Thioredoxin family protein, from Thermoprotei archaeon, offers a binder a site of mixed character. Greasy isoleucines and a valine lie close to a positively charged arginine, a lysine, small polar side chains and stretches of exposed backbone. Nonpolar groups must be covered without stranding the polar ones. Proteins of this family typically use a pair of cysteines to make and break disulfide bonds. The structures and binding effects described here are all computed estimates, and only experiments could confirm them.

Target sequence: MVKIIEIIGSEPPCPKCRATYKIVEEVVKDLGINVRVEKRSATSREVISKYGIVITPAIAIDGVLKIIGRVPTKKEVLDLLSSN
Starting design, a 69-residue minibinder: QNLSKEEMIKEIEKYFKEAEKKLKDDPDKLYQVKEHYETIVDLIKQEDDEEKRQKIFNSFVNFVKIVIQ

Predicted structure:
């Protein structure tokens, strides 16, 4: 059961990062699941220390990068949150 | 490689300049490299732990190499 989804983006968010945030929020709402959704800056010390420098947007599920450098489809986000 | 903070910053600048040349037709990637360049110089200056500083430096170099291939 997924405990946390981290959305790693630019600051301020680029169009792709904004689209990614919206898709994740929609899927979480549609599923009605209790998952922690965190928006992270790609340039923060915390992200760089944990993940290194990644192409944004990126998504990590329970501390593991799953999508790097592209906007996910709604189906992809649903699959990541449903059984990982 | 045991680069000093100053040497790392100069090397980071070299990679950034190369990225500007090679990514002029890819504004999304160039923007991301520029965003990290501005941050990474500050992080290198602030990080006194040599091992952590080396990891930050290596991450930027590897990122640039990936995006300019």
């Amino acid at each position: 059961m997924v405990k946390i989804i981290e959305i790693i983006g630019s600051e301020p968010p680029c169009p792709k990062c904004r689209a990614t945030y919206k898709i994740v929020e929609e899927v979480v709402k549609d599923l009605g699941i209790n998952v922690r959704v965190e928006k992270r800056s790609a340039t923060s010390r915390e992200v760089i220390s944990k993940y290194g420098i990644v192409i944004t947007p990126a998504i990590a599920i329970d501390g593991v990068l799953k999508i790097i450098g592209r906007v996910p489809t709604k189906k992809e986000v649903l699959d990541l949150l449903s059984s990982n | 490689q045991n680069l000093s903070k100053e040497e790392m910053i100069k090397e980071i600048e070299k990679y950034f300049k190369e990225a500007e040349k090679k990514l002029k037709d890819d504004p999304d990637k160039l923007y991301q490299v520029k965003e990290h360049y501005e941050t990474i110089v500050d992080l290198i200056k602030q990080e006194d732990d040599e091992e952590k500083r080396q990891k930050i430096f290596n991450s930027f170099v590897n990122f640039v190499k990936i995006v300019i291939q």

In the starting model, helices 2 and 3 of the binder carried most of the contact. On helix 3, F60 and F63 packed against the target's I53, with F63 also reaching the target's I55, where V67 joined it. S59 hydrogen-bonded to the backbone of I53. On helix 2, I40 touched I53, H36 lay over A42, T43 and I53, and T39 and E35 met T43. L43 and Q46 contacted R45, while Q32 hydrogen-bonded to T56. Two salt bridges completed the picture, from the binder's D28 to the target's K16 and from its E47 to R45.

Upon F63→V, the first substitution, the complex with the target was predicted to form far less readily. F63 sits on helix 3, where its ring had packed on the target's I53 and I55. No reliable placement was predicted for the variant, so its new contacts cannot be described. Valine is smaller and has no ring, so it probably covers too little of this nonpolar patch. The starting design was kept.

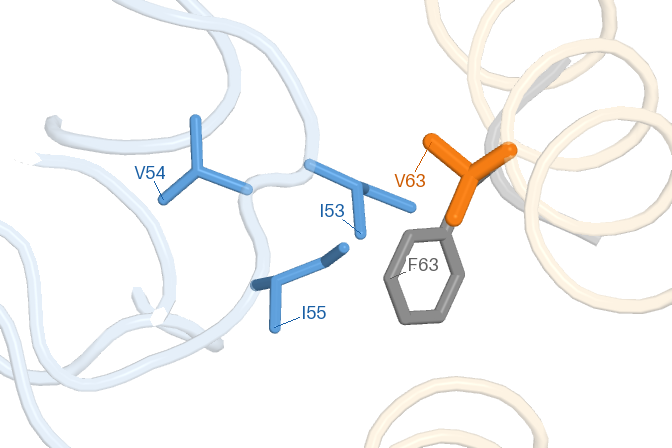
F63→V on the binder, laid onto the earlier design's pose, near the target's I53, V54 and I55, with the old side chain in gray, the new one in orange and the target's residues in blue. In every panel, a dashed line is a polar contact in that particular model; the description keeps to bonds found in a majority of the models.

In silico, the H36→Q variant's affinity improved over the best design so far. On helix 2, H36 had packed on the target's A42, T43 and I53. Q36 kept T43 and I53 and added a side-chain hydrogen bond to the backbone of A42. Glutamine's polar amide probably suits the exposed backbone here, while the rest of the side chain still covers its neighbors. The substitution was carried forward.

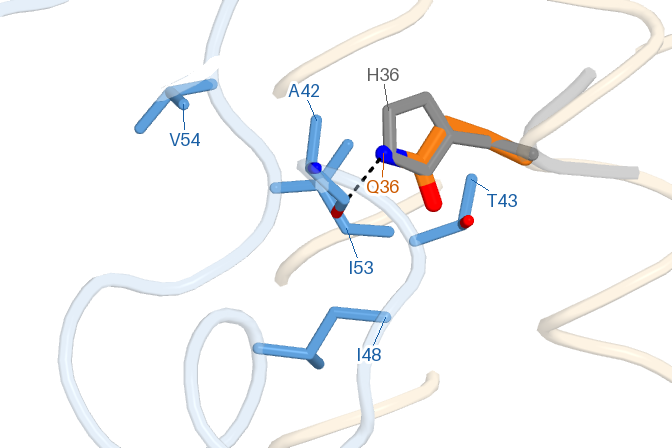
H36→Q on the binder, with the target's A42, T43, I48, I53 and V54.

Carrying Q36→M and F63→M together, the modelled complex appeared far less stable than the best design so far. Before this step, Q36 held the backbone of A42 and packed on T43 and I53, while F63 packed on the target's I53, V54 and I55. The variant again had no dependable predicted placement. Methionine is nonpolar and cannot replace glutamine's hydrogen bond, but it also replaced the ring at 63, and the two effects cannot be separated. Neither substitution was kept.

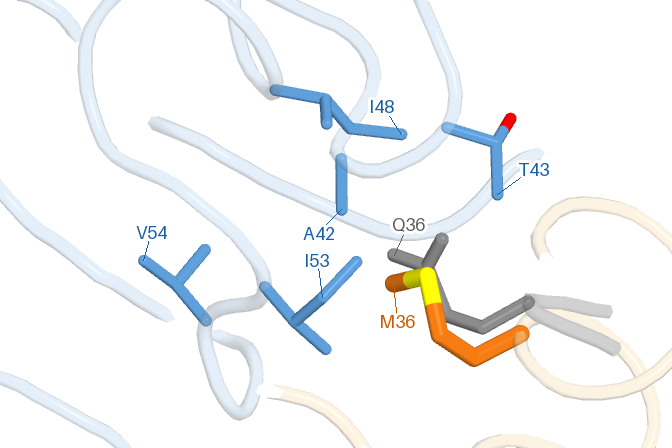
Q36→M on the binder, with the target's A42, T43, I48, I53 and V54.

Upon L3→M, the complex with the target was predicted to form about as readily as before. L3 lies in a loop near the start of the binder, and neither leucine nor methionine made a lasting contact with the target. Swapping one nonpolar side chain for another away from the interface would be expected to matter little. The best design so far stayed unchanged.

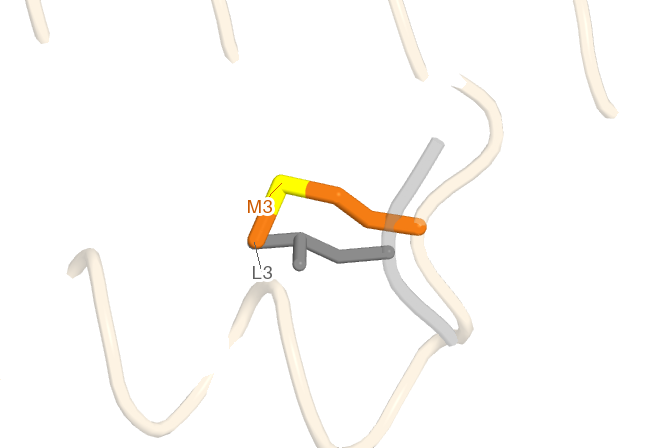
L3→M on the binder, with no target residue close enough to be drawn.

In silico, the L43→Y variant's affinity improved over the best design so far. L43, on helix 2, had packed on the target's R45 and I48. Y43 packed on R45 alone, while the binder's I56 took up contact with I48. The salt bridge from the binder's E47 to R45 disappeared from the model, yet the overall prediction still rose. Aromatic rings often pair well with arginine's positive charge, which may explain the gain. Y43 was carried forward.

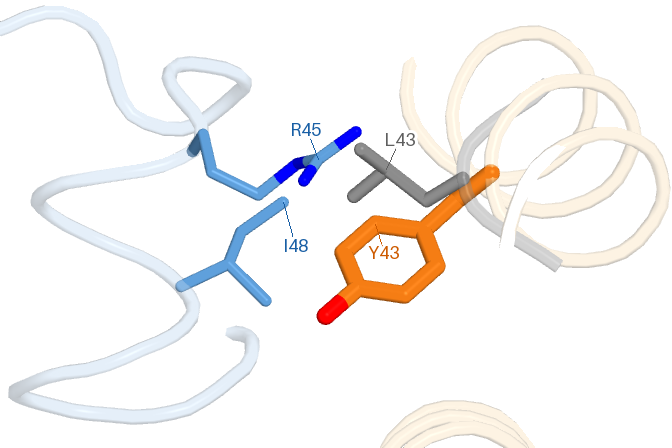
L43→Y on the binder, with the target's R45 and I48.

Carrying Y43→D and F63→L, the modelled complex appeared far less stable than the best design so far. Y43 had been packing on the target's R45, and F63 on I53, V54 and I55. No trustworthy placement emerged for the pair. Aspartate's negative charge might seem a fair match for R45, but the step removed an aromatic ring at both positions, which probably cost more than the charge could return. How much each substitution contributed is unknown, and both were dropped.

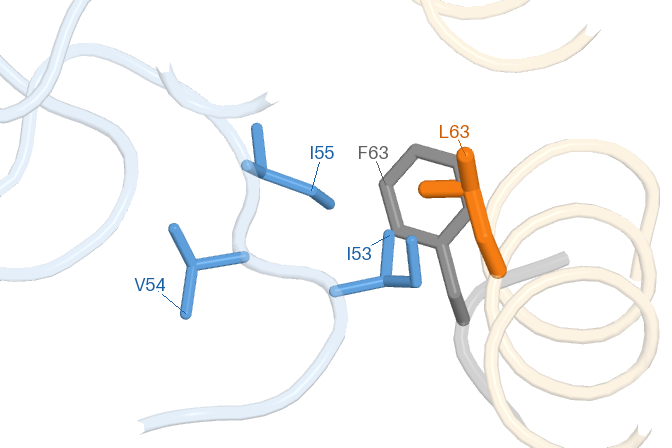
F63→L on the binder, with the target's I53, V54 and I55.

Upon D49→S, the complex with the target was predicted to form about as readily as before. D49 belongs to the loop after helix 2, and neither it nor the serine made a steady contact with the target. Losing a negative charge here probably mattered little because no target residue was close by to feel it. The substitution was not carried forward.

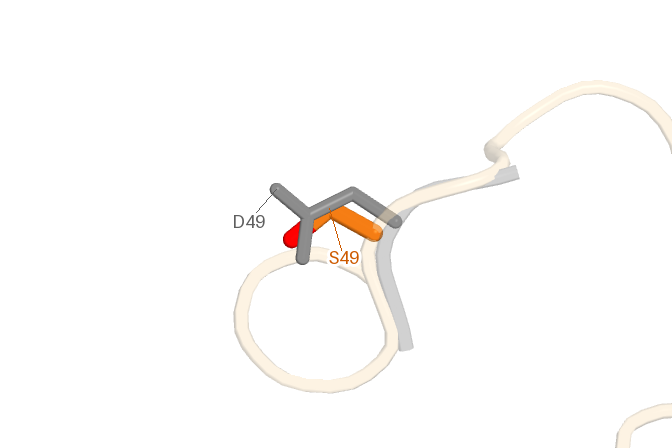
D49→S on the binder, with no target residue close enough to be drawn.

In silico, the I40→W variant's affinity declined sharply relative to the best design so far. I40 is on helix 2, where it had packed on the target's I53. The model could not settle on a pose for the tryptophan version, so its contacts are unknown. Both side chains are largely nonpolar, which makes size the likelier problem: tryptophan is much bulkier than isoleucine. I40 stayed.

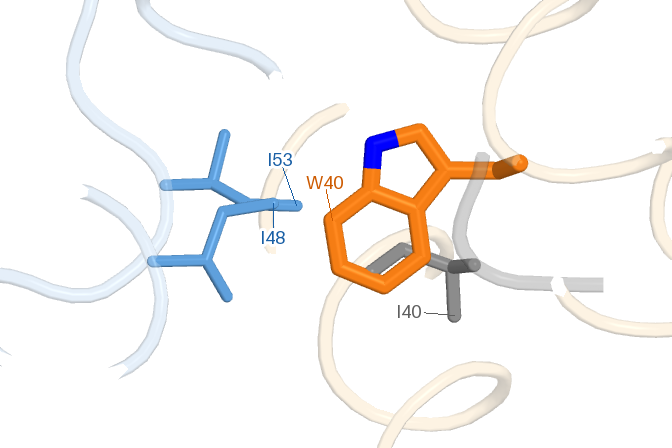
I40→W on the binder, with the target's I48 and I53.

Carrying F60→W, the modelled complex appeared about as stable as the best design so far. F60, on helix 3, packed on the target's I53, and W60 did the same. Both are large aromatic side chains, so either can plausibly cover this isoleucine. With no predicted advantage, the substitution was set aside and F60 remained.

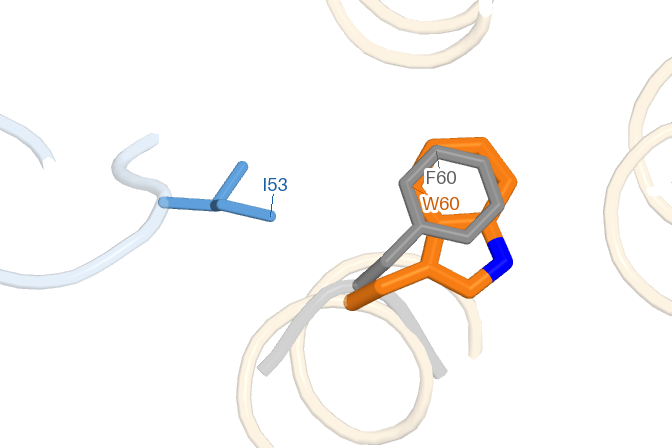
F60→W on the binder, with the target's I53.

Upon F60→V, the complex with the target was predicted to form far less readily. V60 still touched the target's I53, but its surroundings changed. S59 lost both its hydrogen bond to the backbone of I53 and its packing there. Q36 exchanged the backbone of A42 for that of V54, and T39 and I40 gained contact with I48. Those gains did not make up the difference, perhaps because valine offers I53 much less nonpolar surface than phenylalanine or tryptophan. F60 was kept.

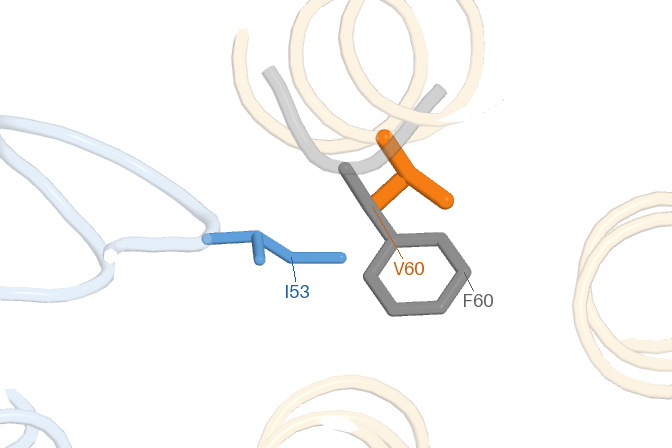
F60→V on the binder, with the old binder laid onto the new pose, beside the target's I53.

In silico, the T39→A variant's affinity improved over the best design so far. On helix 2, T39 had packed on the target's T43, and A39 still did. Elsewhere, Q36 shifted its hydrogen bond from the backbone of A42 to that of V54, and Y43 gained contact with I48. T39 had made no hydrogen bond to the target, so giving up its hydroxyl probably cost little, though the contacts do not fully account for the gain. A39 was carried forward.

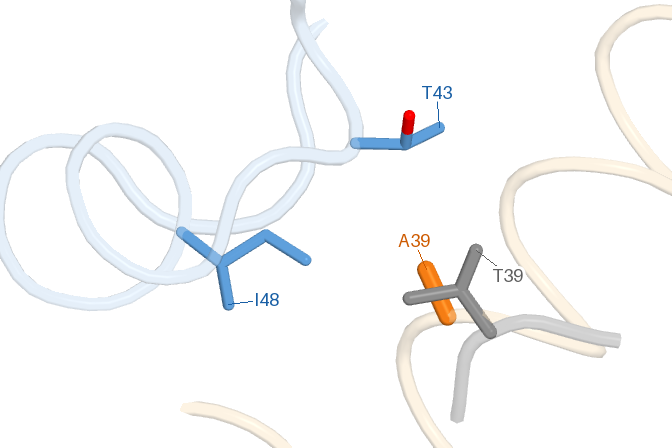
T39→A on the binder, with the target's T43 and I48.

Carrying I66→R and V67→I, the modelled complex appeared more stable than the best design so far. Both positions lie toward the end of helix 3, and both packed on the target's I55 before and after. Isoleucine is slightly larger than valine and may cover I55 a little better. The arginine formed no recorded salt bridge with the target, and the step does not show which substitution mattered. Both were carried forward.

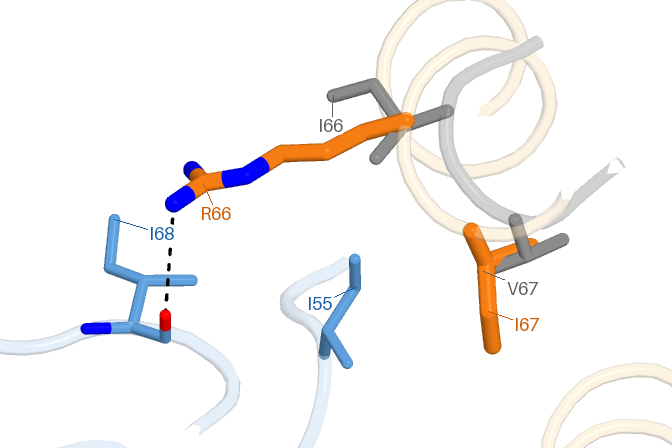
I66→R and V67→I on the binder, with the target's I55 and I68.

Upon E13→D and S59→A, the complex with the target was predicted to form far less readily. E13, on helix 1, had no steady contact with the target, and neither did D13. On helix 3, A59 still packed on the target's I53 but lost the serine's hydrogen bond to its backbone. Q36 returned to the backbone of A42, Y43 lost I48, and I56 lost I53. The missing hydrogen bond is one possible cause, but the contacts do not settle the matter. Neither substitution was kept.

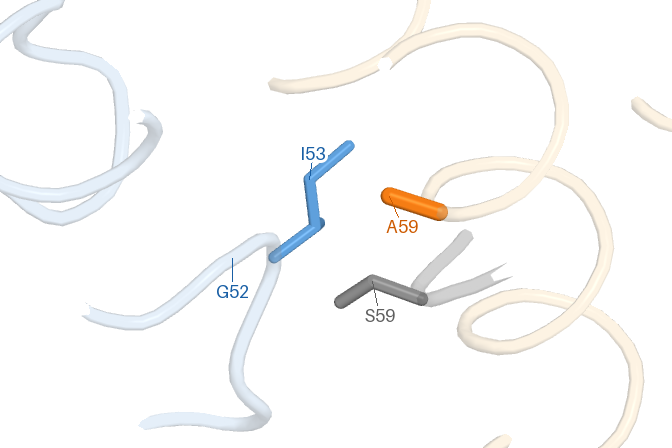
S59→A on the binder, with the target's G52 and I53.

In silico, the affinity of the variant with Q36→Y and I67→Q declined sharply relative to the best design so far. Y36 kept the hydrogen bond to the backbone of V54 and packed on the target's A42, T43 and I53, more neighbors than Q36 had. Q67, by contrast, held only a faint contact with I55. Q32 also lost its packing on T56 and its hydrogen bond to that residue's backbone, I56 let go of I53, and I40 gained I48. Polar glutamine is probably a poor partner for I55, although the pair was tested only together. Both were dropped.

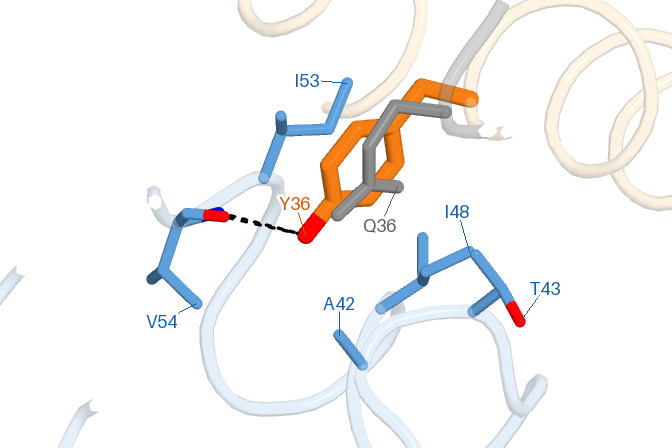
Q36→Y on the binder, with the target's A42, T43, I48, I53 and V54.

Carrying Q36→V and A39→R, the modelled complex appeared about as stable as the best design so far. V36 packed on the target's T43 and I53 but could not make glutamine's side-chain hydrogen bond. R39 still packed on T43. The binder's D28 formed a salt bridge with K16, and Y31 met P12 and C14, while I56 lost I48 and I53, and S59 lost its hydrogen bond to I53. These gains and losses may roughly cancel. Q36 and A39 stayed in place.

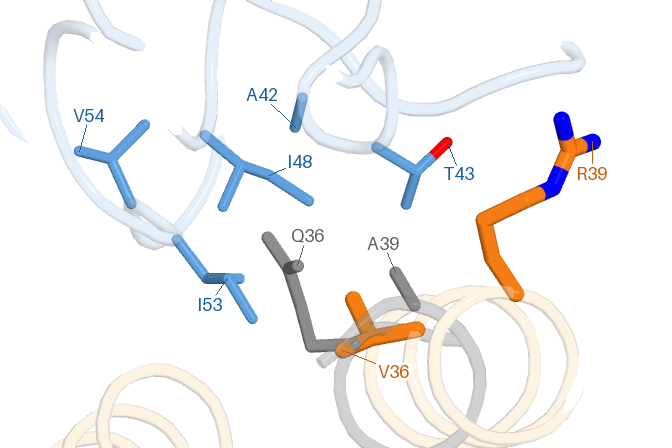
Q36→V and A39→R on the binder, with the target's A42, T43, I48, I53 and V54.

Upon I56→L and S59→A, the complex with the target was predicted to form more readily. Both positions are on helix 3. L56 made only light contact with the target's R45 and I48, less than I56 had made with I48 and I53. A59 packed on I53 without the serine's hydrogen bond. Meanwhile, Q36 moved to the backbone of A42 and packed on T43, and Y43 hydrogen-bonded to the backbone of T43. These new polar contacts on helix 2 may outweigh what helix 3 gave up. Both substitutions were carried forward, with their separate effects unresolved.

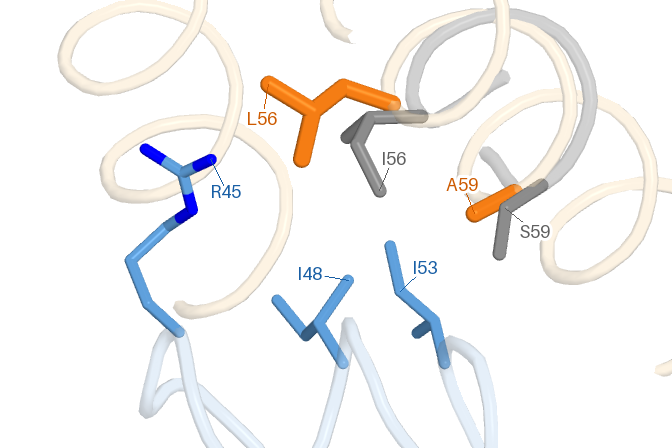
I56→L and S59→A on the binder, with the old binder laid onto the new pose, beside the target's R45, I48 and I53.

In silico, the affinity of the variant with E35→D and L56→I declined sharply relative to the best design so far. E35, on helix 2, had lightly touched the target's S10, E11 and T43, and D35 kept only E11 and T43. I56 packed more fully on I48, and I40 on I53. Y43, however, lost its hydrogen bond to the backbone of T43 and its packing on T43 and S44. That loss may explain the drop, but neither substitution can be singled out. Both were dropped.

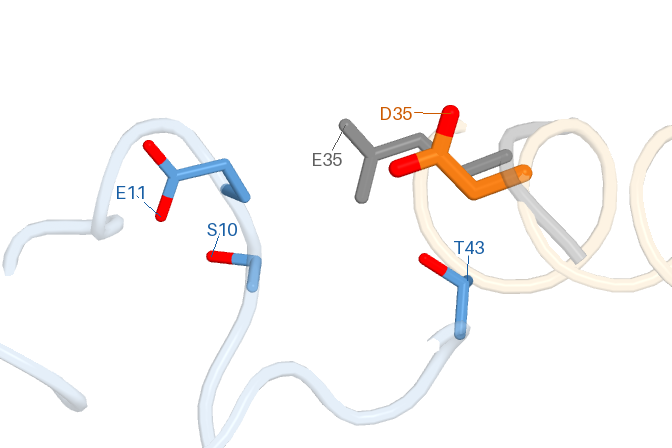
E35→D on the binder, with the target's S10, E11 and T43.

The best design overall is therefore the one that gained I56→L and S59→A. It also carries H36→Q, L43→Y, T39→A, I66→R and V67→I, and it is predicted to bind far better than the starting design.

Final design: QNLSKEEMIKEIEKYFKEAEKKLKDDPDKLYQVKEQYEAIVDYIKQEDDEEKRQKLFNAFVNFVKRIIQ

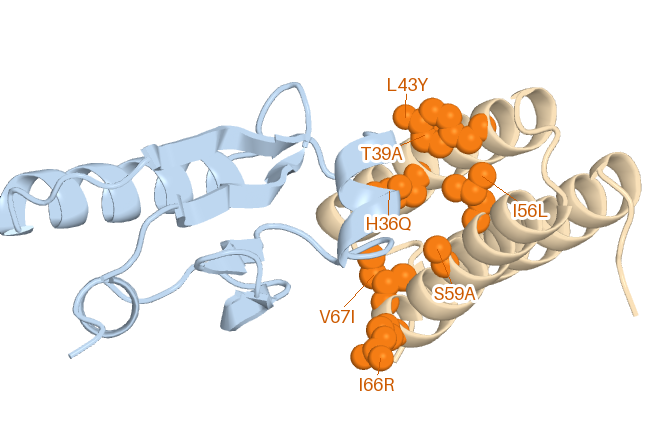
The whole final complex, with the target in pale blue, the binder in pale orange and the side chains that differ from the start as orange spheres.

What the predictions favor, above all, is a nonpolar core on the binder facing the target's I53, V54 and I55. Position 63 calls for phenylalanine: valine alone was predicted to be far worse, and leucine and methionine fared as badly in paired steps. Position 60 accepts phenylalanine or tryptophan but not the smaller valine. Position 40 favors isoleucine over bulky tryptophan. At 67, a nonpolar side chain facing I55 looks best, with isoleucine part of a gain and glutamine part of a sharp loss.

Around that core, the binder should answer the target's polar groups. At 36, glutamine improved on histidine by reaching exposed backbone, though valine in a paired step held level, so that hydrogen bond may be replaceable. At 43, tyrosine improved on leucine beside R45, while aspartate appeared only in a much weaker pair. Small alanine did well at 39, although arginine there was tolerated alongside V36. Positions 56 and 59 remain open questions: A59 appeared in both a sharp loss and a gain, and the effects of leucine and isoleucine at 56 were never isolated. The final model also keeps Q32 bonded to T56 and E47 paired with R45, contacts worth preserving although neither residue was itself varied.

The main things to avoid are shrinking the aromatic side chains at 60 and 63, forcing extra bulk in at 40, and placing a polar side chain against I55. Changes at 3 and 49, far from the target, are expected to make little difference.